Researcher: The target is a bacterial ChrR-like cupin domain-containing protein.

Its sequence is: MAKQEYEIRDVDLNGEWRLVEGGYNGTMEKILSYDPETGNYTRLLKFPPRTEMPEVLTHDFCEEIYVVDGYLTDTKKNLTMAKGYYGSRLPGMEHGPYSIPLGCMTMEFRYQDPNKPISKDCSLLKNKLGAPR

The starting minibinder is: GLEEVREIAQYFIDHLRFVLKKHAQGIGYTPKEQKKSLRDRYRAFEELMQRYVDAGEITEEHKQEFLAEAKAVLQ

The two are predicted to dock like this:
């Protein structure tokens, strides 16, 4: 089953912000589209000012990221991703720690690794920001 | 409020010093990318301060003061 069809619309007036379970400093997400069969989603992720994510993160899915507003800095690599930056992560790619002094909004696209079995127990709650076990 | 915005501005300025220290140690971007990265950060700061002015959280004078402090660190 594919993601649900949506007419082009203003994301500020549509969808609901909710806390990311296990997120840092009250990080919020707004799910724009979701496929329950694969767990694939497109979301906005909103980090408050002065957010710190102290761990190096990985995940077992593919993820593309576009920075909509503000910036975040990978403090180990000393690399800053500001408005207009794009990144693509394959499973197992280490990223972080992050510092987000001014807050940041990203658009993120999570999709299933085509070289791995589709997880039948996909849940948005399992797509936390890579919080360590 | 002004006090919260001042704390955010100070946090940002402290982070600028951290990034510049790392760059001086050869960690991070190439010199060309470093220049762009610093402009991108300053622009993000300016835009956030403007939003606080527009929302009535700080005055234009407060915004200019915080921007001047950030510029001083970048010089």
């Amino acid at each position: 089953m594919a993601k649900q069809e949506y007419e082009i619309r203003d994301v500020d007036l549509n969808g609901e912000w909710r806390l990311v379970e296990g997120g840092y400093n009250g990080t919020m997400e707004k799910i724009l589209s979701y496929d329950p069969e694969t767990g694939n989603y497109t979301r906005l992720l909103k980090f408050p000012p002065r957010t710190e994510m102290p761990e190096v993160l990985t995940h077992d899915f593919c993820e593309e990221i576009y920075v909509v507003d503000g910036y975040l800095t990978d403090t180990k690599k000393n690399l800053t991703m500001a408005k207009g930056y794009y990144g693509s992560r394959l499973p197992g790619m280490e990223h972080g720690p992050y510092s987000i002094p001014l807050g940041c909004m990203t658009m993120e696209f999570r999709y299933q690794d085509p070289n791995k079995p589709i997880s039948k127990d996909c849940s948005l709650l399992k797509n936390k920001l890579g919080a360590p076990r | 409020g002004l006090e919260e915005v001042r704390e955010i501005a100070q946090y940002f300025i402290d982070h600028l010093r951290f990034v510049l220290k790392k760059h001086a140690q050869g960690i991070g971007y190439t010199p060309k990318e470093q220049k762009k990265s610093l402009r991108d950060r300053y622009r993000a700061f300016e835009e956030l301060m403007q939003r606080y002015v527009d929302a009535g959280e700080i005055t234009e004078e407060h915004k200019q003061e915080f921007l001047a402090e950030a510029k001083a660190v970048l010089q």

Modeller: All structures and binding outcomes here are computed predictions, and none comes from an assay.

Researcher: What does Y11A do to the binder in the first round?

Modeller: Predicted binding is much stronger, and this variant becomes the parent sequence, the base for further replacements. In the binder's first helix, Y11 lies against target R50, E52 and P101 and hydrogen-bonds to E52. Alanine only grazes R50 and P101, and binder Y29 loses its packing with target T80. In exchange, binder E7 settles against R50, while binder H15 and K22 gain hydrogen bonds to target Y71 and the T75 backbone, respectively. Removing the bulky ring may let the helix seat better.

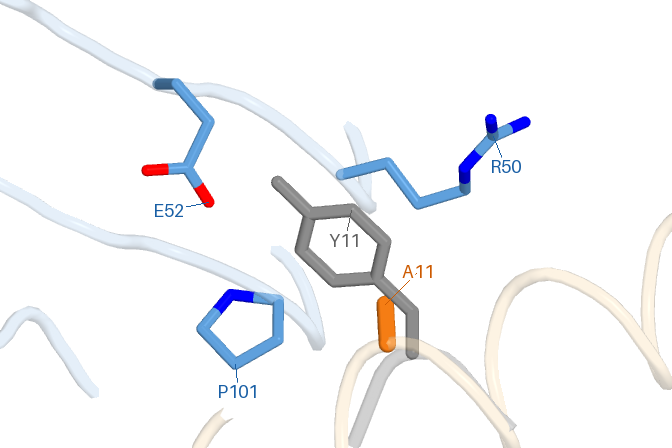
Y11A beside target R50, E52 and P101, with the old side chain gray, the new one orange and target residues blue. Dashes in these pictures mark polar contacts in a single prediction; a bond that most other predictions lack is treated as absent in the text.

Researcher: How does F18N+D40E compare with that parent sequence?

Modeller: It gives far weaker predicted binding. F18, in the first helix, rests on target T75, whereas asparagine finds no lasting contact. In the second helix, D40 hydrogen-bonds to target Y85, but the longer glutamate only brushes A82 and Y85. Binder R51 also loses its salt bridge to target D69. Either replacement could be responsible.

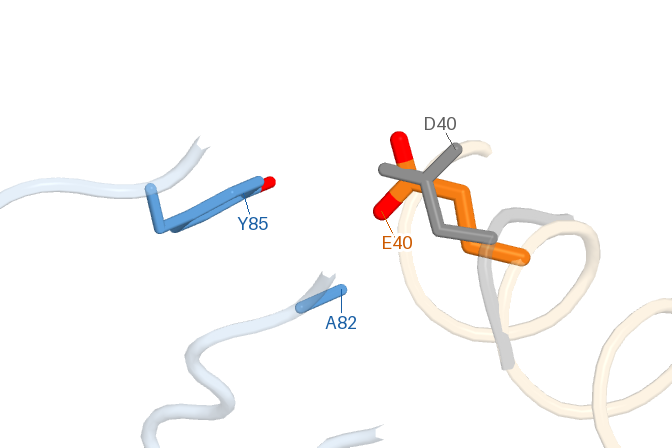
D40E with target A82 and Y85.

Researcher: What about S37A, in the second helix?

Modeller: Predicted binding is much weaker. Serine lightly touches target T80 and Y85, and alanine, lacking the hydroxyl, keeps only the touch on Y85. Elsewhere, binder K22 loses its hydrogen bond to the target T75 backbone. These small changes do not readily explain so large a drop.

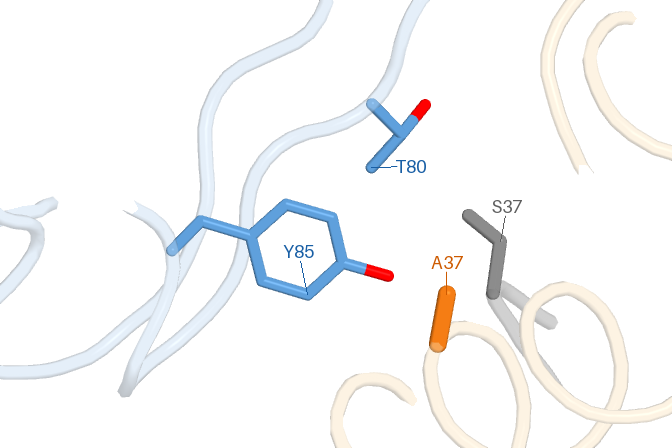
S37A near target T80 and Y85.

Researcher: What happens with H15N+Y29R?

Modeller: The pair weakens predicted binding sharply. In the parent sequence, H15 of the first helix nestles among target Y71, T73 and P101 and hydrogen-bonds to Y71. Y29, in the binder's loop, lies against target L79 and hydrogen-bonds to the T80 backbone. The variant cannot be placed reliably, so its contacts are unknown, though losing both rings plausibly costs packing.

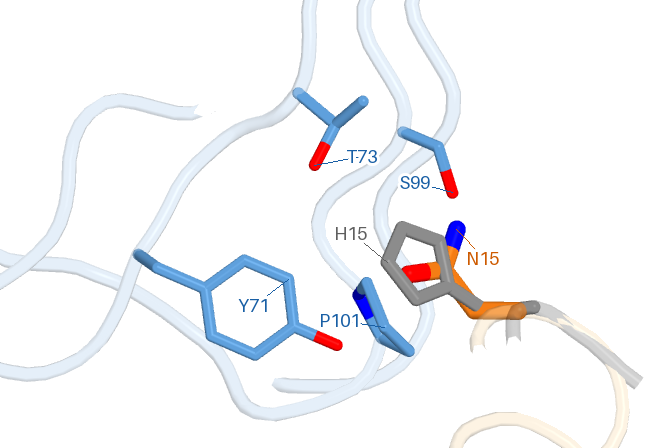
H15N laid onto the parent sequence's pose, with target Y71, T73, S99 and P101.

Researcher: And F12L, in the first helix?

Modeller: Binding is predicted to be far weaker. F12 sits against target Y71 and L102, a hydrophobic patch suited to an aromatic ring. Leucine is hydrophobic too, but smaller and branched, and may not span the patch. That is an inference, since the variant's position on the target is uncertain.

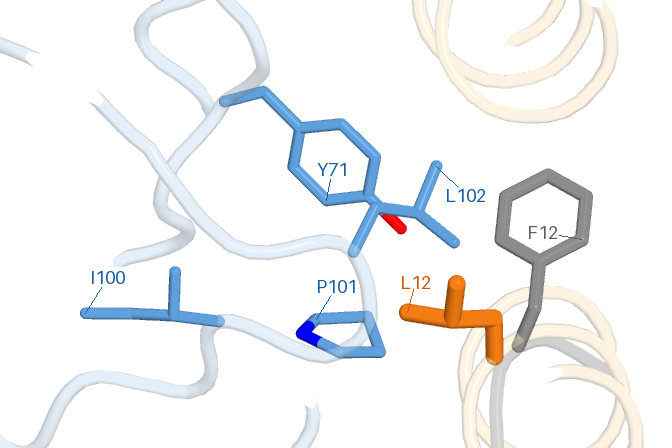
F12L overlaid on the parent sequence's pose, beside target Y71, I100, P101 and L102.

Researcher: How does H15N+Y29K fare?

Modeller: Predicted binding is much weaker, and no dependable arrangement emerges. Like arginine, lysine puts a flexible, charged chain where the binder's tyrosine meets hydrophobic target L79. Both pairs also replace the histidine next to target Y71, so these rounds cannot separate the two positions.

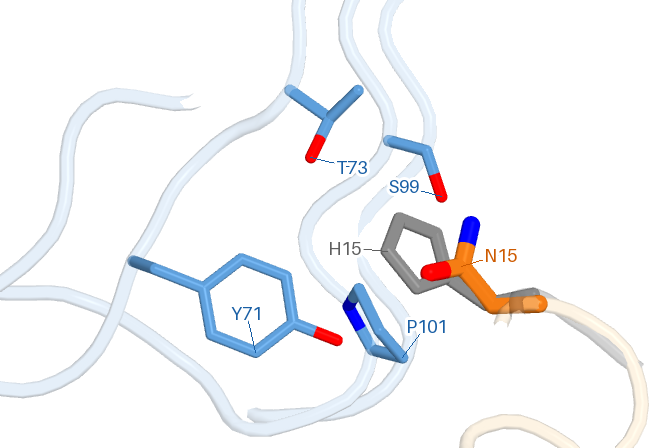
H15N superimposed on the parent sequence's pose, near target Y71, T73, S99 and P101.

Researcher: What does H15Y+I27R give?

Modeller: Far weaker predicted binding, with no trustworthy placement. Tyrosine may be too large for the histidine's spot among target Y71, T73 and P101. Binder I27, in the loop, hydrogen-bonds to target N78 through its backbone, which arginine could do in principle, but the effect of its added charge is unknown.

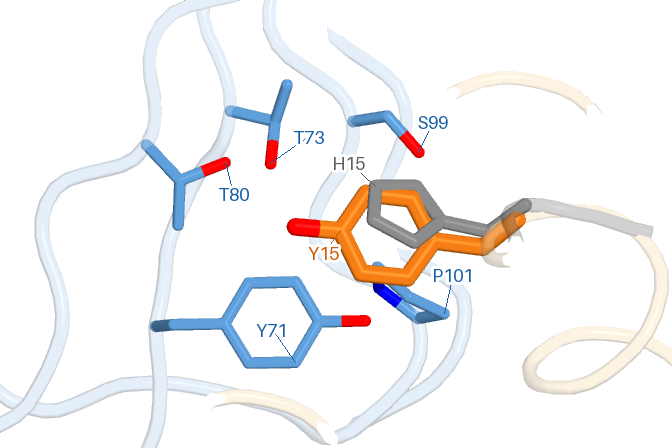
H15Y laid onto the parent sequence's pose, among target Y71, T73, T80 and P101.

Researcher: What is the effect of F12Y?

Modeller: Predicted binding becomes much weaker. The only addition is a hydroxyl on the ring that meets target Y71 and L102, yet the binder no longer has a well-defined position. The hydroxyl may crowd the site or be buried without a partner. Together with F12L, this suggests a close fit around phenylalanine.

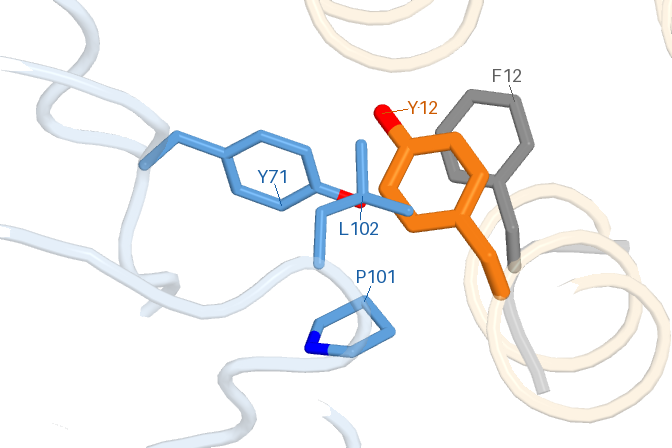
F12Y overlaid on the parent sequence's pose, with target Y71, P101 and L102.

Researcher: Where does A11Y+I27L rank?

Modeller: Its predicted binding is far weaker, and its contacts are too uncertain to describe. It restores the large ring where alanine just skims target R50 and P101, so the drop agrees with the first round. Leucine, at the loop position that bonds to target N78, may also contribute.

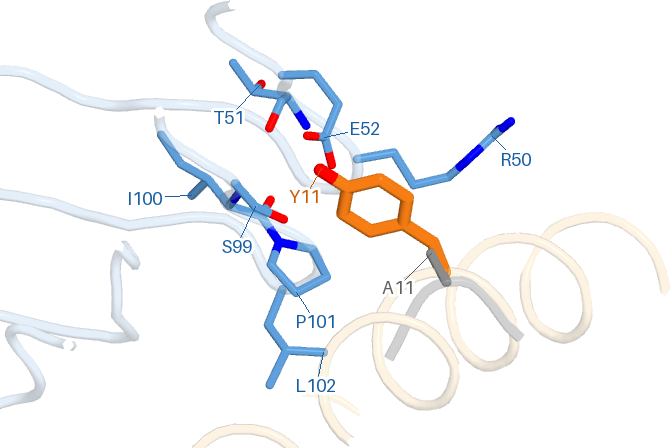
A11Y superimposed on the parent sequence's pose, near target R50, E52, P101 and L102.

Researcher: And S37A+R41M, both in the second helix?

Modeller: Predicted binding is much stronger, and this variant becomes the parent sequence. R41 lies against target Y71 and T80 and hydrogen-bonds to T80. Methionine gives up that bond but keeps both packing contacts, while A37 only brushes target Y85. Binder H15 gains a hydrogen bond to target T73, and binder I27 and Y29 close against target N78 and T80, respectively. Since S37A alone is unfavorable, R41M probably drives the gain, perhaps because an uncharged, hydrophobic chain suits the Y71 ring. Whether alanine helps alongside it is unresolved.

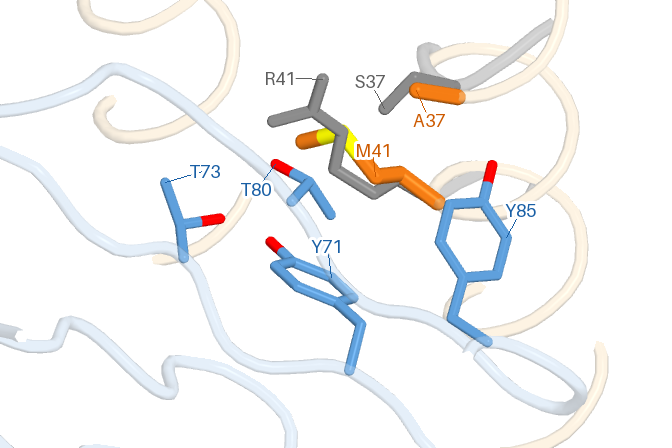
S37A+R41M with target Y71, T73, T80 and Y85.

Researcher: What does E7G do to this parent sequence?

Modeller: Predicted binding is about the same, so E7 stays. Early in the first helix, the glutamate leans on target R50 and forms a salt bridge with it, while glycine hardly reaches it. The bridge seems to add little, as is common when water competes for the charges.

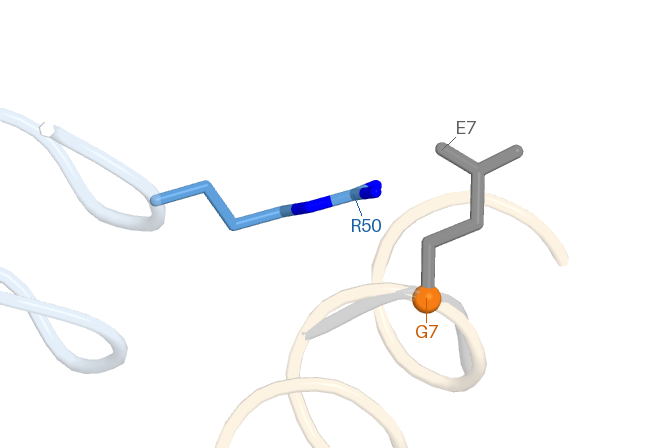
E7G beside target R50.

Researcher: How about K22S+A37M?

Modeller: That pair makes predicted binding much weaker. K22, in the first helix, lies along target N78, which the short serine scarcely reaches. M37 gains packing with target T80, but binder V19 loses its backbone hydrogen bond to N78, I27 loses its packing there, and binder E47 loses a salt bridge to target K83. A looser hold on N78 may matter, though either replacement could cause it.

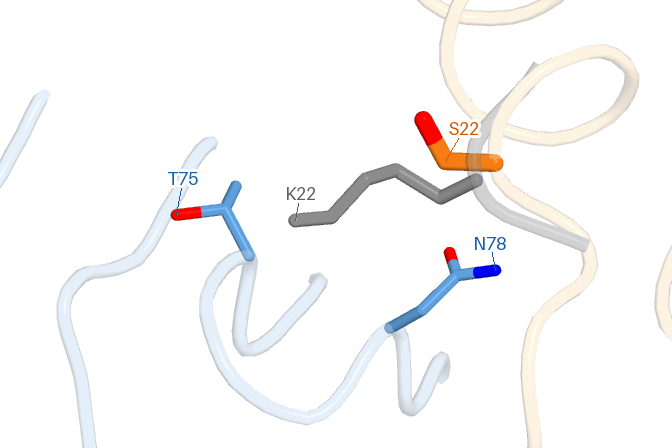
K22S near target T75 and N78.

Researcher: What comes of I27Y+A37Y?

Modeller: Predicted binding is weaker. Y27 keeps the backbone hydrogen bond to target N78 but not isoleucine's packing. Y37 reaches target T80, and binder G28 gains a backbone hydrogen bond with target K77. However, binder Y29 loses its packing with T80, and E47 its bridge to target K83. A large residue at binder position 37 may compete with Y29 for space.

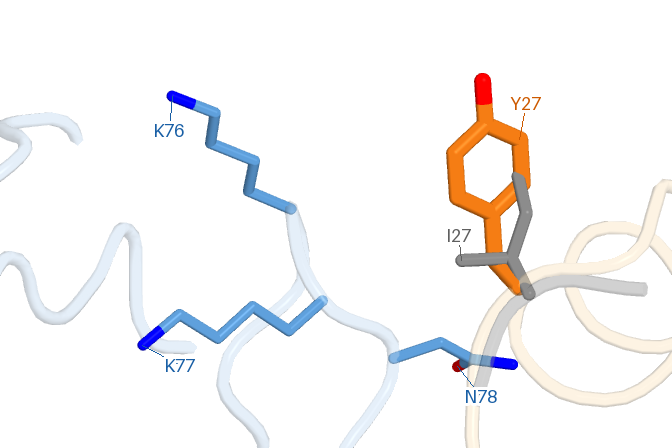
I27Y with target K76, K77 and N78.

Researcher: And H23Y+F45V?

Modeller: There is little change in predicted binding, and neither replacement is kept. Position 23, in the first helix, only grazes target N78 with either ring. In the second helix, valine still meets target L102 as phenylalanine does, while binder D40 and A44 gain packing with target A82 and Y71, respectively. A smaller hydrophobic residue appears adequate here.

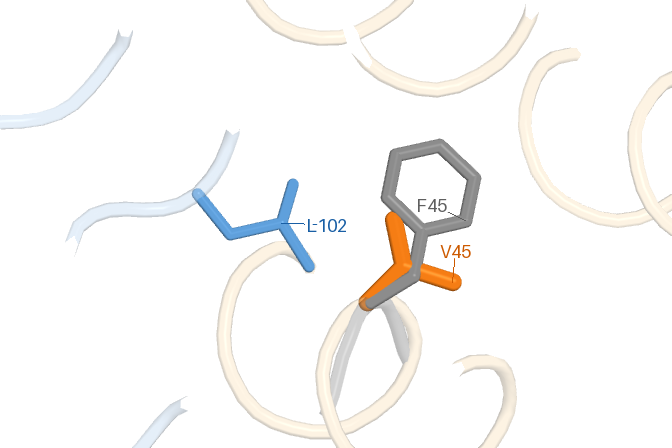
F45V beside target L102.

Researcher: How does F18K compare?

Modeller: Predicted binding is essentially unchanged, and the parent sequence stands. Lysine loses the ring's contact with target T75 and forms no steady substitute, so that contact looks dispensable. This casts suspicion on D40E in the earlier F18N+D40E, although both the residue at 18 and the parent sequence differ.

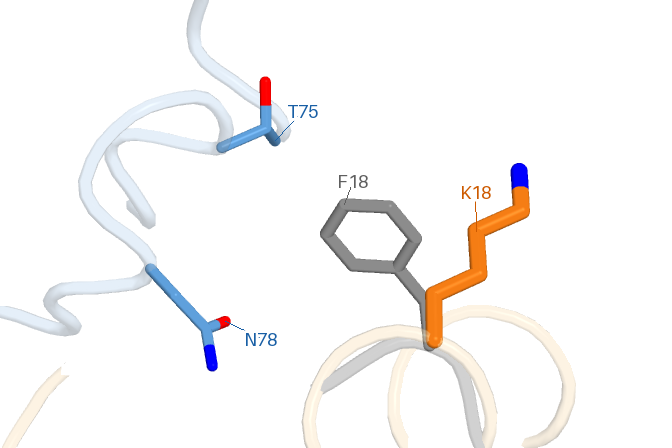
F18K near target T75 and N78.

Researcher: What happens with H15N+K22Q?

Modeller: Predicted binding holds about level, and the pair is not carried forward. Asparagine keeps histidine's hydrogen bonds to target Y71 and T73 and its packing with Y71 and P101, though not with T73. Glutamine lies along target N78 as lysine does, and binder A11 gains packing with P101. This tolerance points to the Y29 replacements as the likelier problem in the earlier H15N pairs, although those lack S37A+R41M.

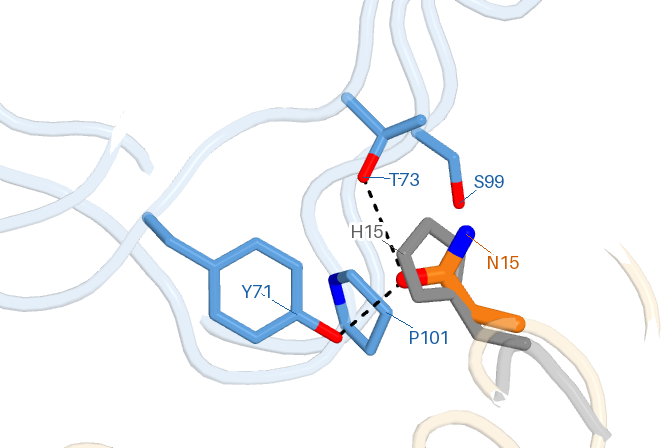
H15N with target Y71, T73, S99 and P101.

Researcher: What about G28E, in the loop?

Modeller: It weakens predicted binding. Glycine lightly touches target K77, N78 and L79, whereas glutamate holds no stable contact. Binder V19 and I27 lose their backbone hydrogen bonds to N78, and Y29 its packing with target T80. Glycine allows backbone angles that other residues resist, so it may shape this loop.

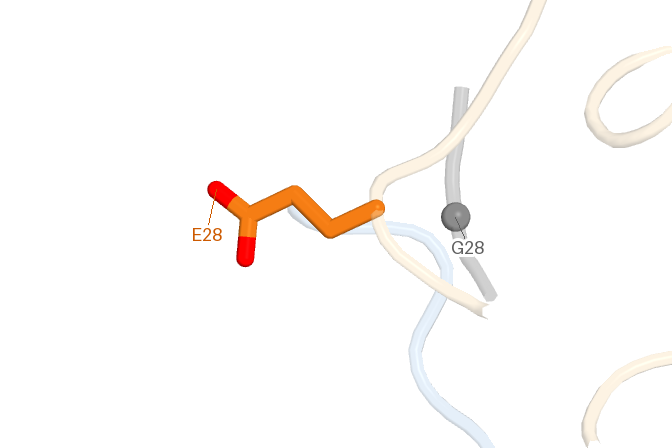
G28E, with the old binder laid onto the new pose and no target residue close enough to draw.

Researcher: And G28S+A44N?

Modeller: Predicted binding comes out weaker. In the second helix, A44 rests on target G70, and asparagine adds a hydrogen bond to that backbone and packing with target Y71. Yet S28 grazes only target N78, binder I27 and Y29 lose packing with target N78 and T80, and binder D40 loses its bond to target Y85. The loop changes echo G28E, but A44N may share the blame.

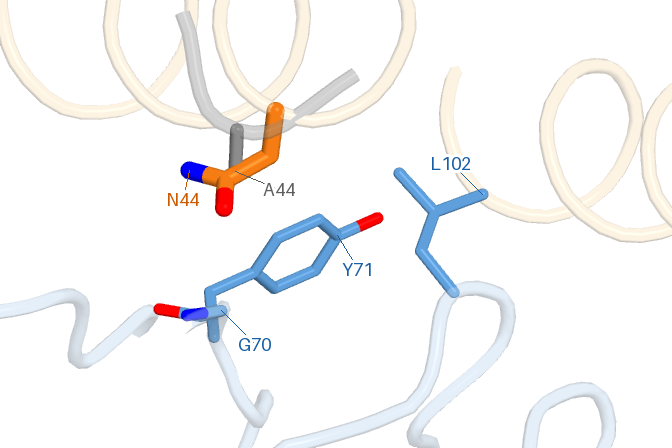
A44N near target G70, Y71 and L102.

Researcher: Which design ranks best overall?

Modeller: The one carrying Y11A+S37A+R41M, with a confidently modelled interface and much stronger predicted binding than the start.

Its sequence is: GLEEVREIAQAFIDHLRFVLKKHAQGIGYTPKEQKKALRDMYRAFEELMQRYVDAGEITEEHKQEFLAEAKAVLQ

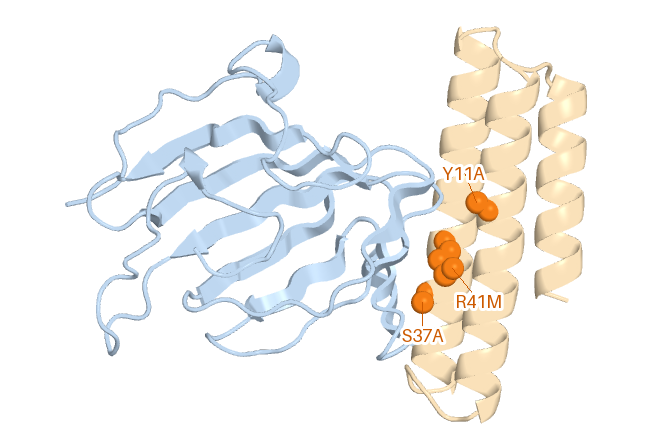
The whole final complex, with the target pale blue, the binder pale orange and the side chains changed by Y11A+S37A+R41M as orange spheres.

Researcher: What does this target want from a binder?

Modeller: The predictions favor close packing around target Y71, P101 and L102. On the binder, that means phenylalanine at 12, a small residue at 11, and a compact hydrogen-bonding side chain at 15, either histidine or, in at least one setting, asparagine. Methionine at 41, accompanied by A37, is favored against target Y71 and T80.

They also favor a binder loop fitted along target N78 to T80, with glycine at 28 and, on less direct evidence, I27, Y29 and a long side chain at nearby position 22. Binder D40 is probably worth keeping for its bond to target Y85, while binder positions 7, 18, 23 and 45 tolerate the replacements tried.

The predictions argue against tyrosine at 11, leucine or tyrosine at 12, replacing G28, and S37A while R41 remains. Paired replacements also make tyrosine at 15, positive charge at 29 and bulk at 37 suspect.